Researcher: An aspartate stands out among the nonpolar residues near the C-terminus of our target, the transcription factor AmrZ from Pseudomonas ogarae.

The target sequence is: MRPLKQAIYSSRTADKFVVRLPDGMRERIAEVARNHHRSMNSEIIARLEQSLIQEGALGEELSMRLDSPELSLHERELLQRFRQLSHRQQNALVSLIAHDAEMAADAT

The starting minibinder is: SSASNLSPAERRRARREKRREYREMMAVVRAVRRFYNSPQARKIYSPEELRERKRLLRNFAEIIRILYRLAQAKLSASQ

What kind of evidence do we have?

Modeller: Every structure and verdict on binding here is computed, and none has been confirmed by experiment.

Researcher: The first trial edits the binder with P8→A/A31→R/L67→I. What happens?

Modeller: The start has no reliable placement on the target, so its contacts are unknown. The variant scores just as poorly, and the start remains the parent sequence, the best design so far.

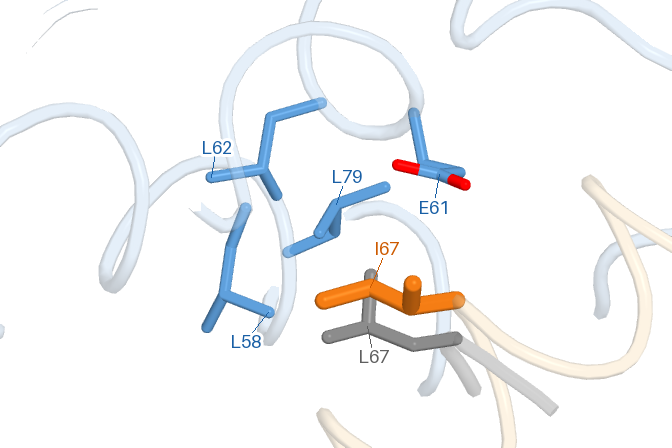
L67→I near target L58, E61, L62 and L79, with the old side chain gray, the new one orange and target residues blue. Here and below, any dashes link polar atoms that lie close in one sampled model; some don't hold up in repeat predictions, and the text doesn't count them.

Researcher: And M25→I/A31→L/I66→Y?

Modeller: Again there are no dependable contacts to start from. Predicted binding stays equally poor, the placement remains uncertain, and nothing is kept.

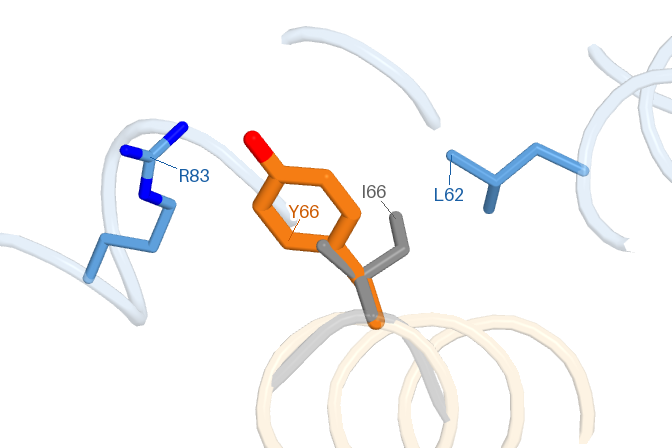
I66→Y with target L62 and R83.

Researcher: What about V32→A/Q40→R/N59→F, one edit in each helix?

Modeller: The old residues have no known partners. This trial is predicted to improve binding and becomes the parent sequence. In the now credible complex, binder A32 rests against target A101, R40 hydrogen-bonds to the backbone of target M103, and F59 nestles among target L78, F82 and L93. An aromatic ring plausibly suits that greasy patch better than an amide, and alanine may let the helices approach, but no edit is isolated.

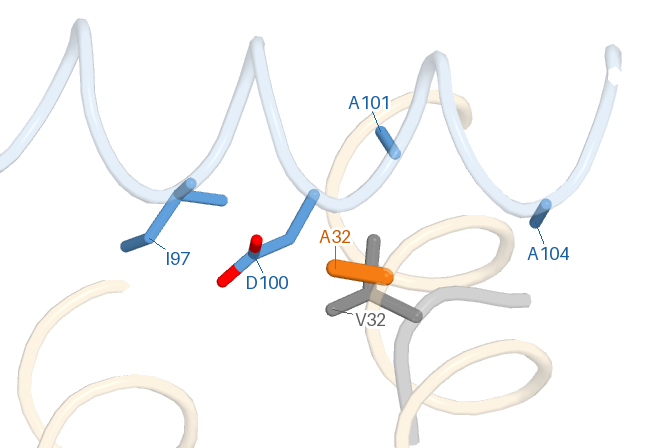
V32→A with target I97, D100, A101 and A104.

Researcher: How does Y45→P/L67→A/L70→E fare?

Modeller: Binder Y45, in a loop, hydrogen-bonds to target D100. In helix 3, L67 touches target L58, E61, L62 and L79, and L70 touches target R65 and L71. Predicted affinity decreases sharply, and no reliable placement survives. Losing a hydrogen bond and two leucines together may be too much.

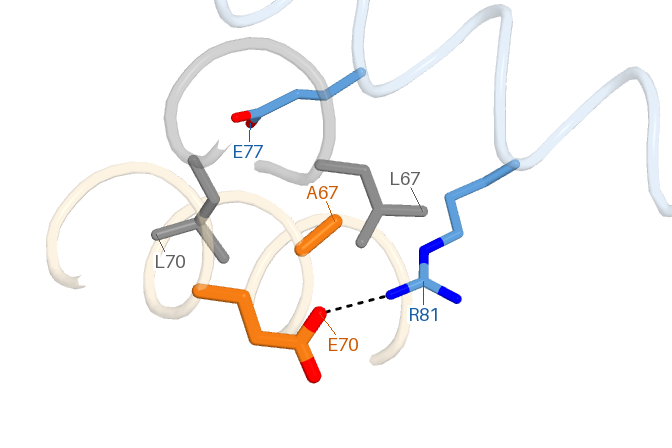
L67→A/L70→E with target E77 and R81.

Researcher: And F35→Y/L57→I?

Modeller: Binder F35, in helix 1, lies against target D100, M103 and A104, while L57 meets target I97. The pair scores far below the parent sequence, with no trustworthy complex. The added hydroxyl or altered branching may fit badly, so even conservative edits carry risk.

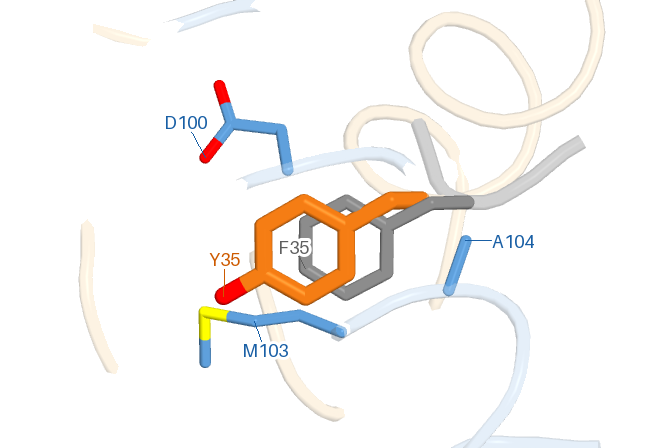
F35→Y with target D100, M103 and A104.

Researcher: What does Y36→K/L67→E do?

Modeller: Binder Y36 hydrogen-bonds to target D100, and L67 has the mostly leucine contacts described earlier. The variant is predicted to bind more tightly, and both edits are kept. The binder shifts: K36 forms a salt bridge with target D100, and E67 forms one with target R83 while touching L79. Binder Y45 switches to target H99. Charge pairing may help, though the shift could matter as much.

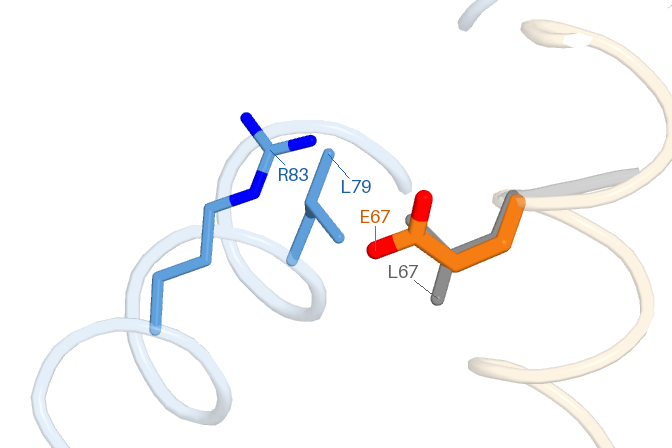
L67→E with target L79 and R83.

Researcher: What about A3→L/K18→L/I44→V?

Modeller: Binder A3 and K18 have no lasting contacts, and I44 only grazes target M103. The trial is computed to be unfavorable. None of the new residues engages the target, so direct contacts don't explain it. Elsewhere some contacts form, while binder E52 and R55 lose target K5 and Y9.

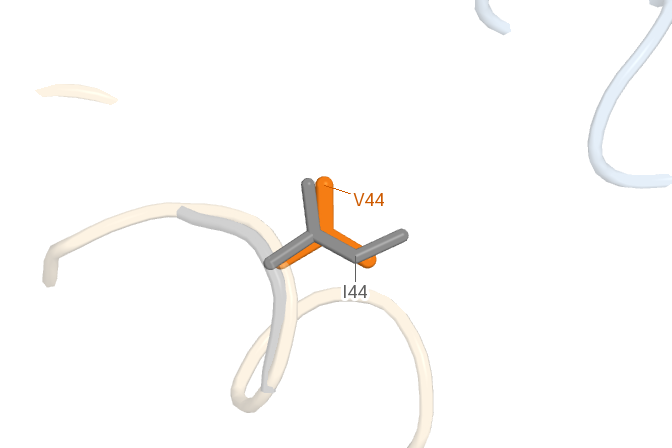
I44→V, with no target residue near enough to draw.

Researcher: And K36→R/R40→E/F60→Y/K74→A?

Modeller: Binder K36 pairs with target D100, R40 bonds to target M103, F60 covers target L93, V94 and I97, and K74 is free. The set is predicted to impair binding. The binder shifts and Y60 retains those partners, but R36 and E40 lose theirs, and A74 merely brushes target R65. Glutamate cannot donate arginine's hydrogen bond to the backbone, which may contribute.

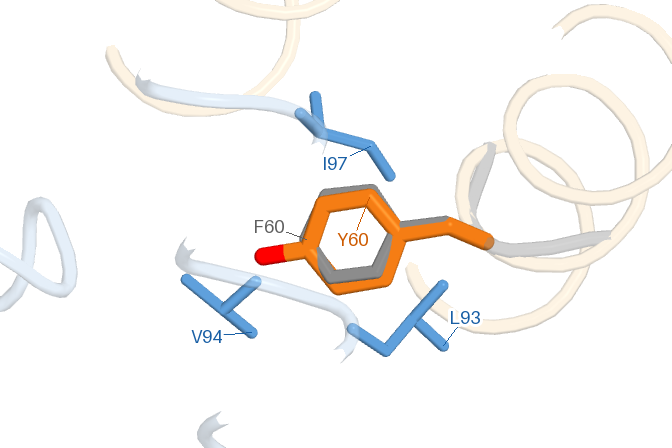
F60→Y with target L93, V94 and I97.

Researcher: How about F35→V/L56→F/F60→V/R65→Y?

Modeller: Both binder phenylalanines lie along the target's last helix, L56 touches target L93, and binder R65 meets the target loop at H37, R38 and S39. The variant is predicted to bind far more weakly and cannot be placed reliably. Shrinking two rings probably leaves gaps, although the other edits may share the blame.

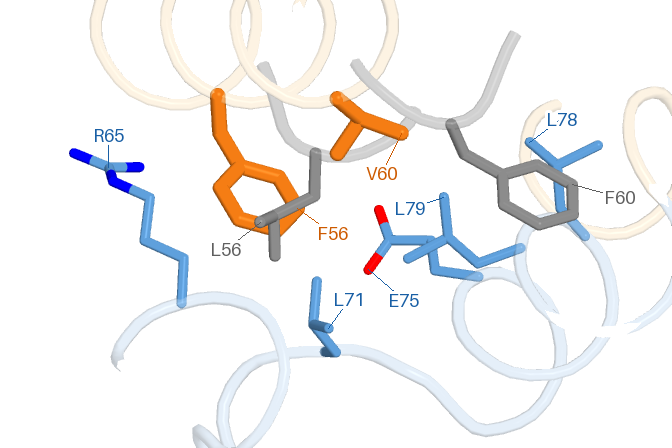
L56→F/F60→V with target R65, L71, E75, L78 and L79.

Researcher: What follows from A32→L/E62→Y/I63→S/R69→S?

Modeller: Binder A32 abuts target D100 and A101. E62 hydrogen-bonds to target S39 and S42, I63 contacts target L78, L79 and F82, and R69 bonds to target E75 and the E70 backbone. This is computed to be strongly unfavorable, leaving no credible complex. Crowding at position 32 and lost helix 3 contacts are both plausible causes.

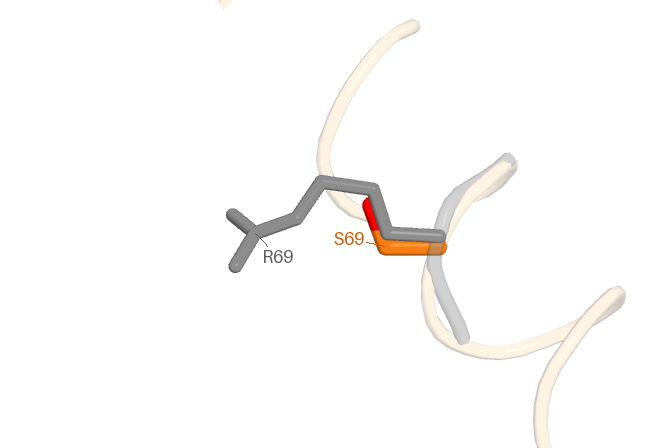
R69→S, with no target residue within drawing range.

Researcher: And A3→L/S4→A/I44→V/Q72→M?

Modeller: Of these, only I44 reaches the target, skimming its M103. Predicted affinity increases, and all four edits carry forward. None makes a steady contact, though binder Y45 returns from target H99 to D100. That switch, A3→L and I44→V also appeared in an unfavorable trial, so the contacts leave this gain unexplained.

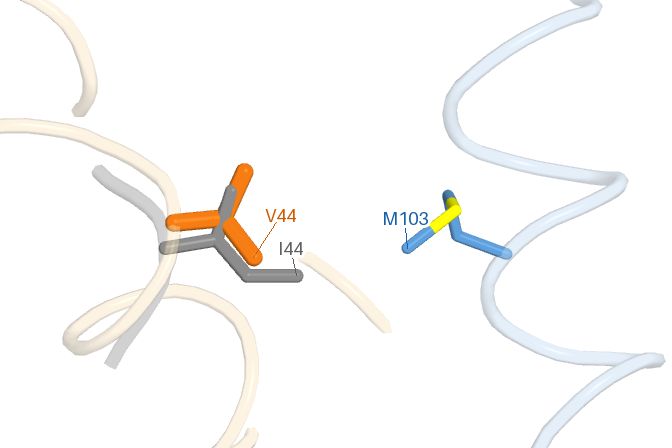
I44→V with target M103.

Researcher: What about K36→L/E62→Q/E67→Q?

Modeller: Binder K36 and E67 form salt bridges with target D100 and R83, and E62 bonds to target S39 and S42. Predicted binding is about unchanged, so the parent sequence stays. Those polar links vanish, although L36 still touches target D100, Q62 touches target L78, and Q67 grazes target L79 and F82. The links therefore seem dispensable, perhaps because they barely repay the cost of shedding water.

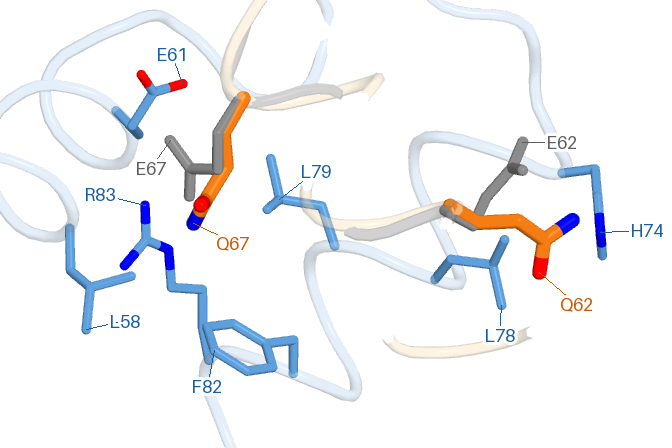
E62→Q/E67→Q with target residues including L78, L79, F82 and R83.

Researcher: How does A31→I/K36→R do?

Modeller: Binder A31 sits against target A101, and K36 pairs with target D100. The variant scores far below the parent sequence and has no dependable placement. Isoleucine may crowd a close helix contact, but arginine at 36 has now featured in two losing trials.

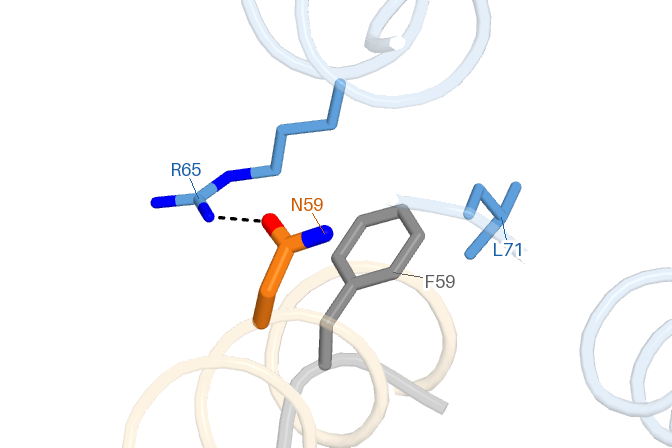
F59→N with target R65 and L71.

Researcher: And A32→V/F35→V/F59→N, which comes just before that trial, from the same parent sequence?

Modeller: Binder A32 and F35 flank target D100, and F59 contacts target I8, L78, F82 and L93. Predicted affinity decreases steeply, and the placement becomes uncertain. Two edits restore starting residues, which suggests that the alanine, the ring at 59 or both matter, though F35→V confounds this.

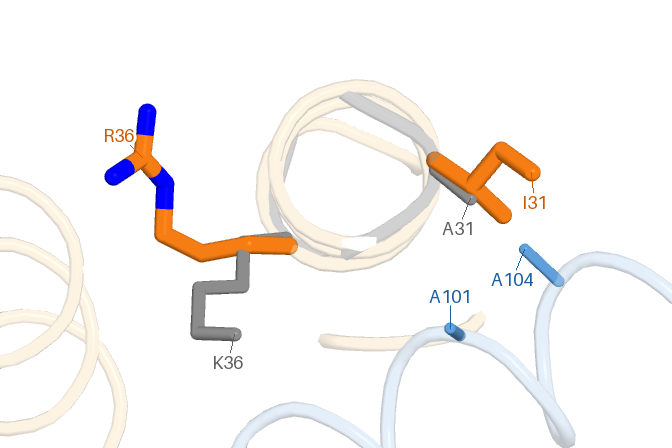
A31→I/K36→R with target A101 and A104.

Researcher: What does A32→L/E67→R do?

Modeller: Binder A32 touches target D100 and A101, and E67 pairs with target R83. The edits are predicted to impair binding severely, with no reliable complex. Leucine may wedge the helices apart, and arginine may repel target R83.

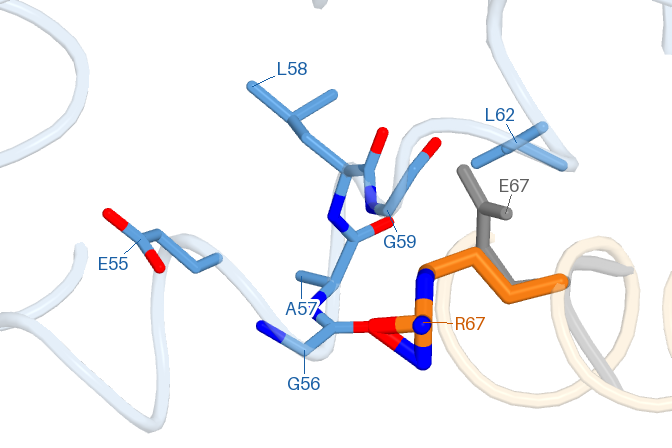
E67→R with target E55, G56, A57, L58, G59 and L62.

Researcher: And V28→E/A32→L/K36→L/R69→E?

Modeller: Binder V28 skims target I97, A98 and A101, A32 and K36 meet target D100, and R69 bonds to target H36, E70 and E75. This variant is predicted to bind much more weakly, again without a credible placement. Leucine at 36 was tolerated earlier, so suspicion falls on bulk at 32, charge beside a nonpolar surface at 28, or charge reversal at 69.

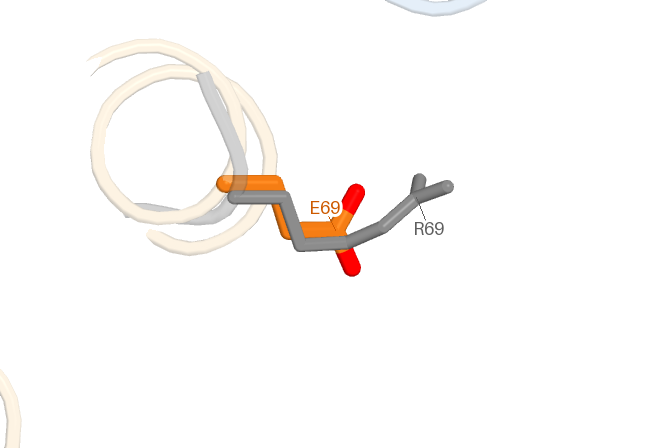
R69→E, with no target residue close enough to show.

Researcher: Which design is best overall?

Modeller: It carries A3→L/S4→A/V32→A/Y36→K/Q40→R/I44→V/N59→F/L67→E/Q72→M and scores far above the start, with moderate confidence in its predicted interface.

Its sequence is: SSLANLSPAERRRARREKRREYREMMAVVRAARRFKNSPRARKVYSPEELRERKRLLRFFAEIIRIEYRLAMAKLSASQ

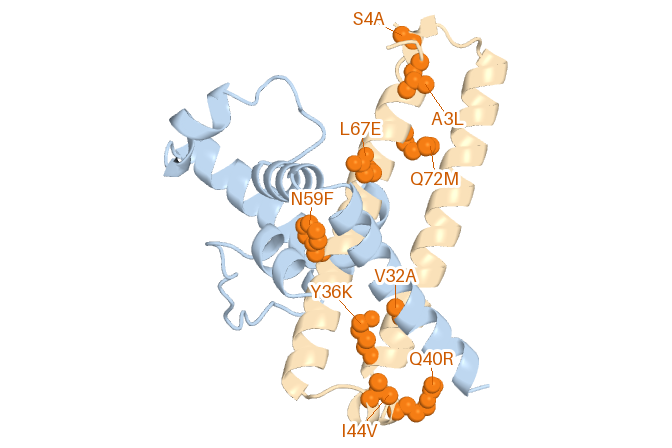
The whole final complex, with the target pale blue, the binder pale orange and side chains that differ from the start as orange spheres.

Researcher: What does this target want from a binder?

Modeller: The predictions favor a hydrophobic face on binder helix 3, where L56, L57, F59, F60, I63 and I66 cover the target patch around L78, L79, F82, L93 and I97. On helix 1, they favor alanines at 31 and 32 against target A101, and phenylalanine at 35. Around that core, binder R40, Y45 and R69 supply polar links, while the charges at 36, 62 and 67 appear replaceable.

They disfavor bulk at 31 or 32, smaller or more polar replacements for those phenylalanines, arginine at 36, and charge reversal at 40, 67 or 69. Because every trial combines edits, each preference remains an inference.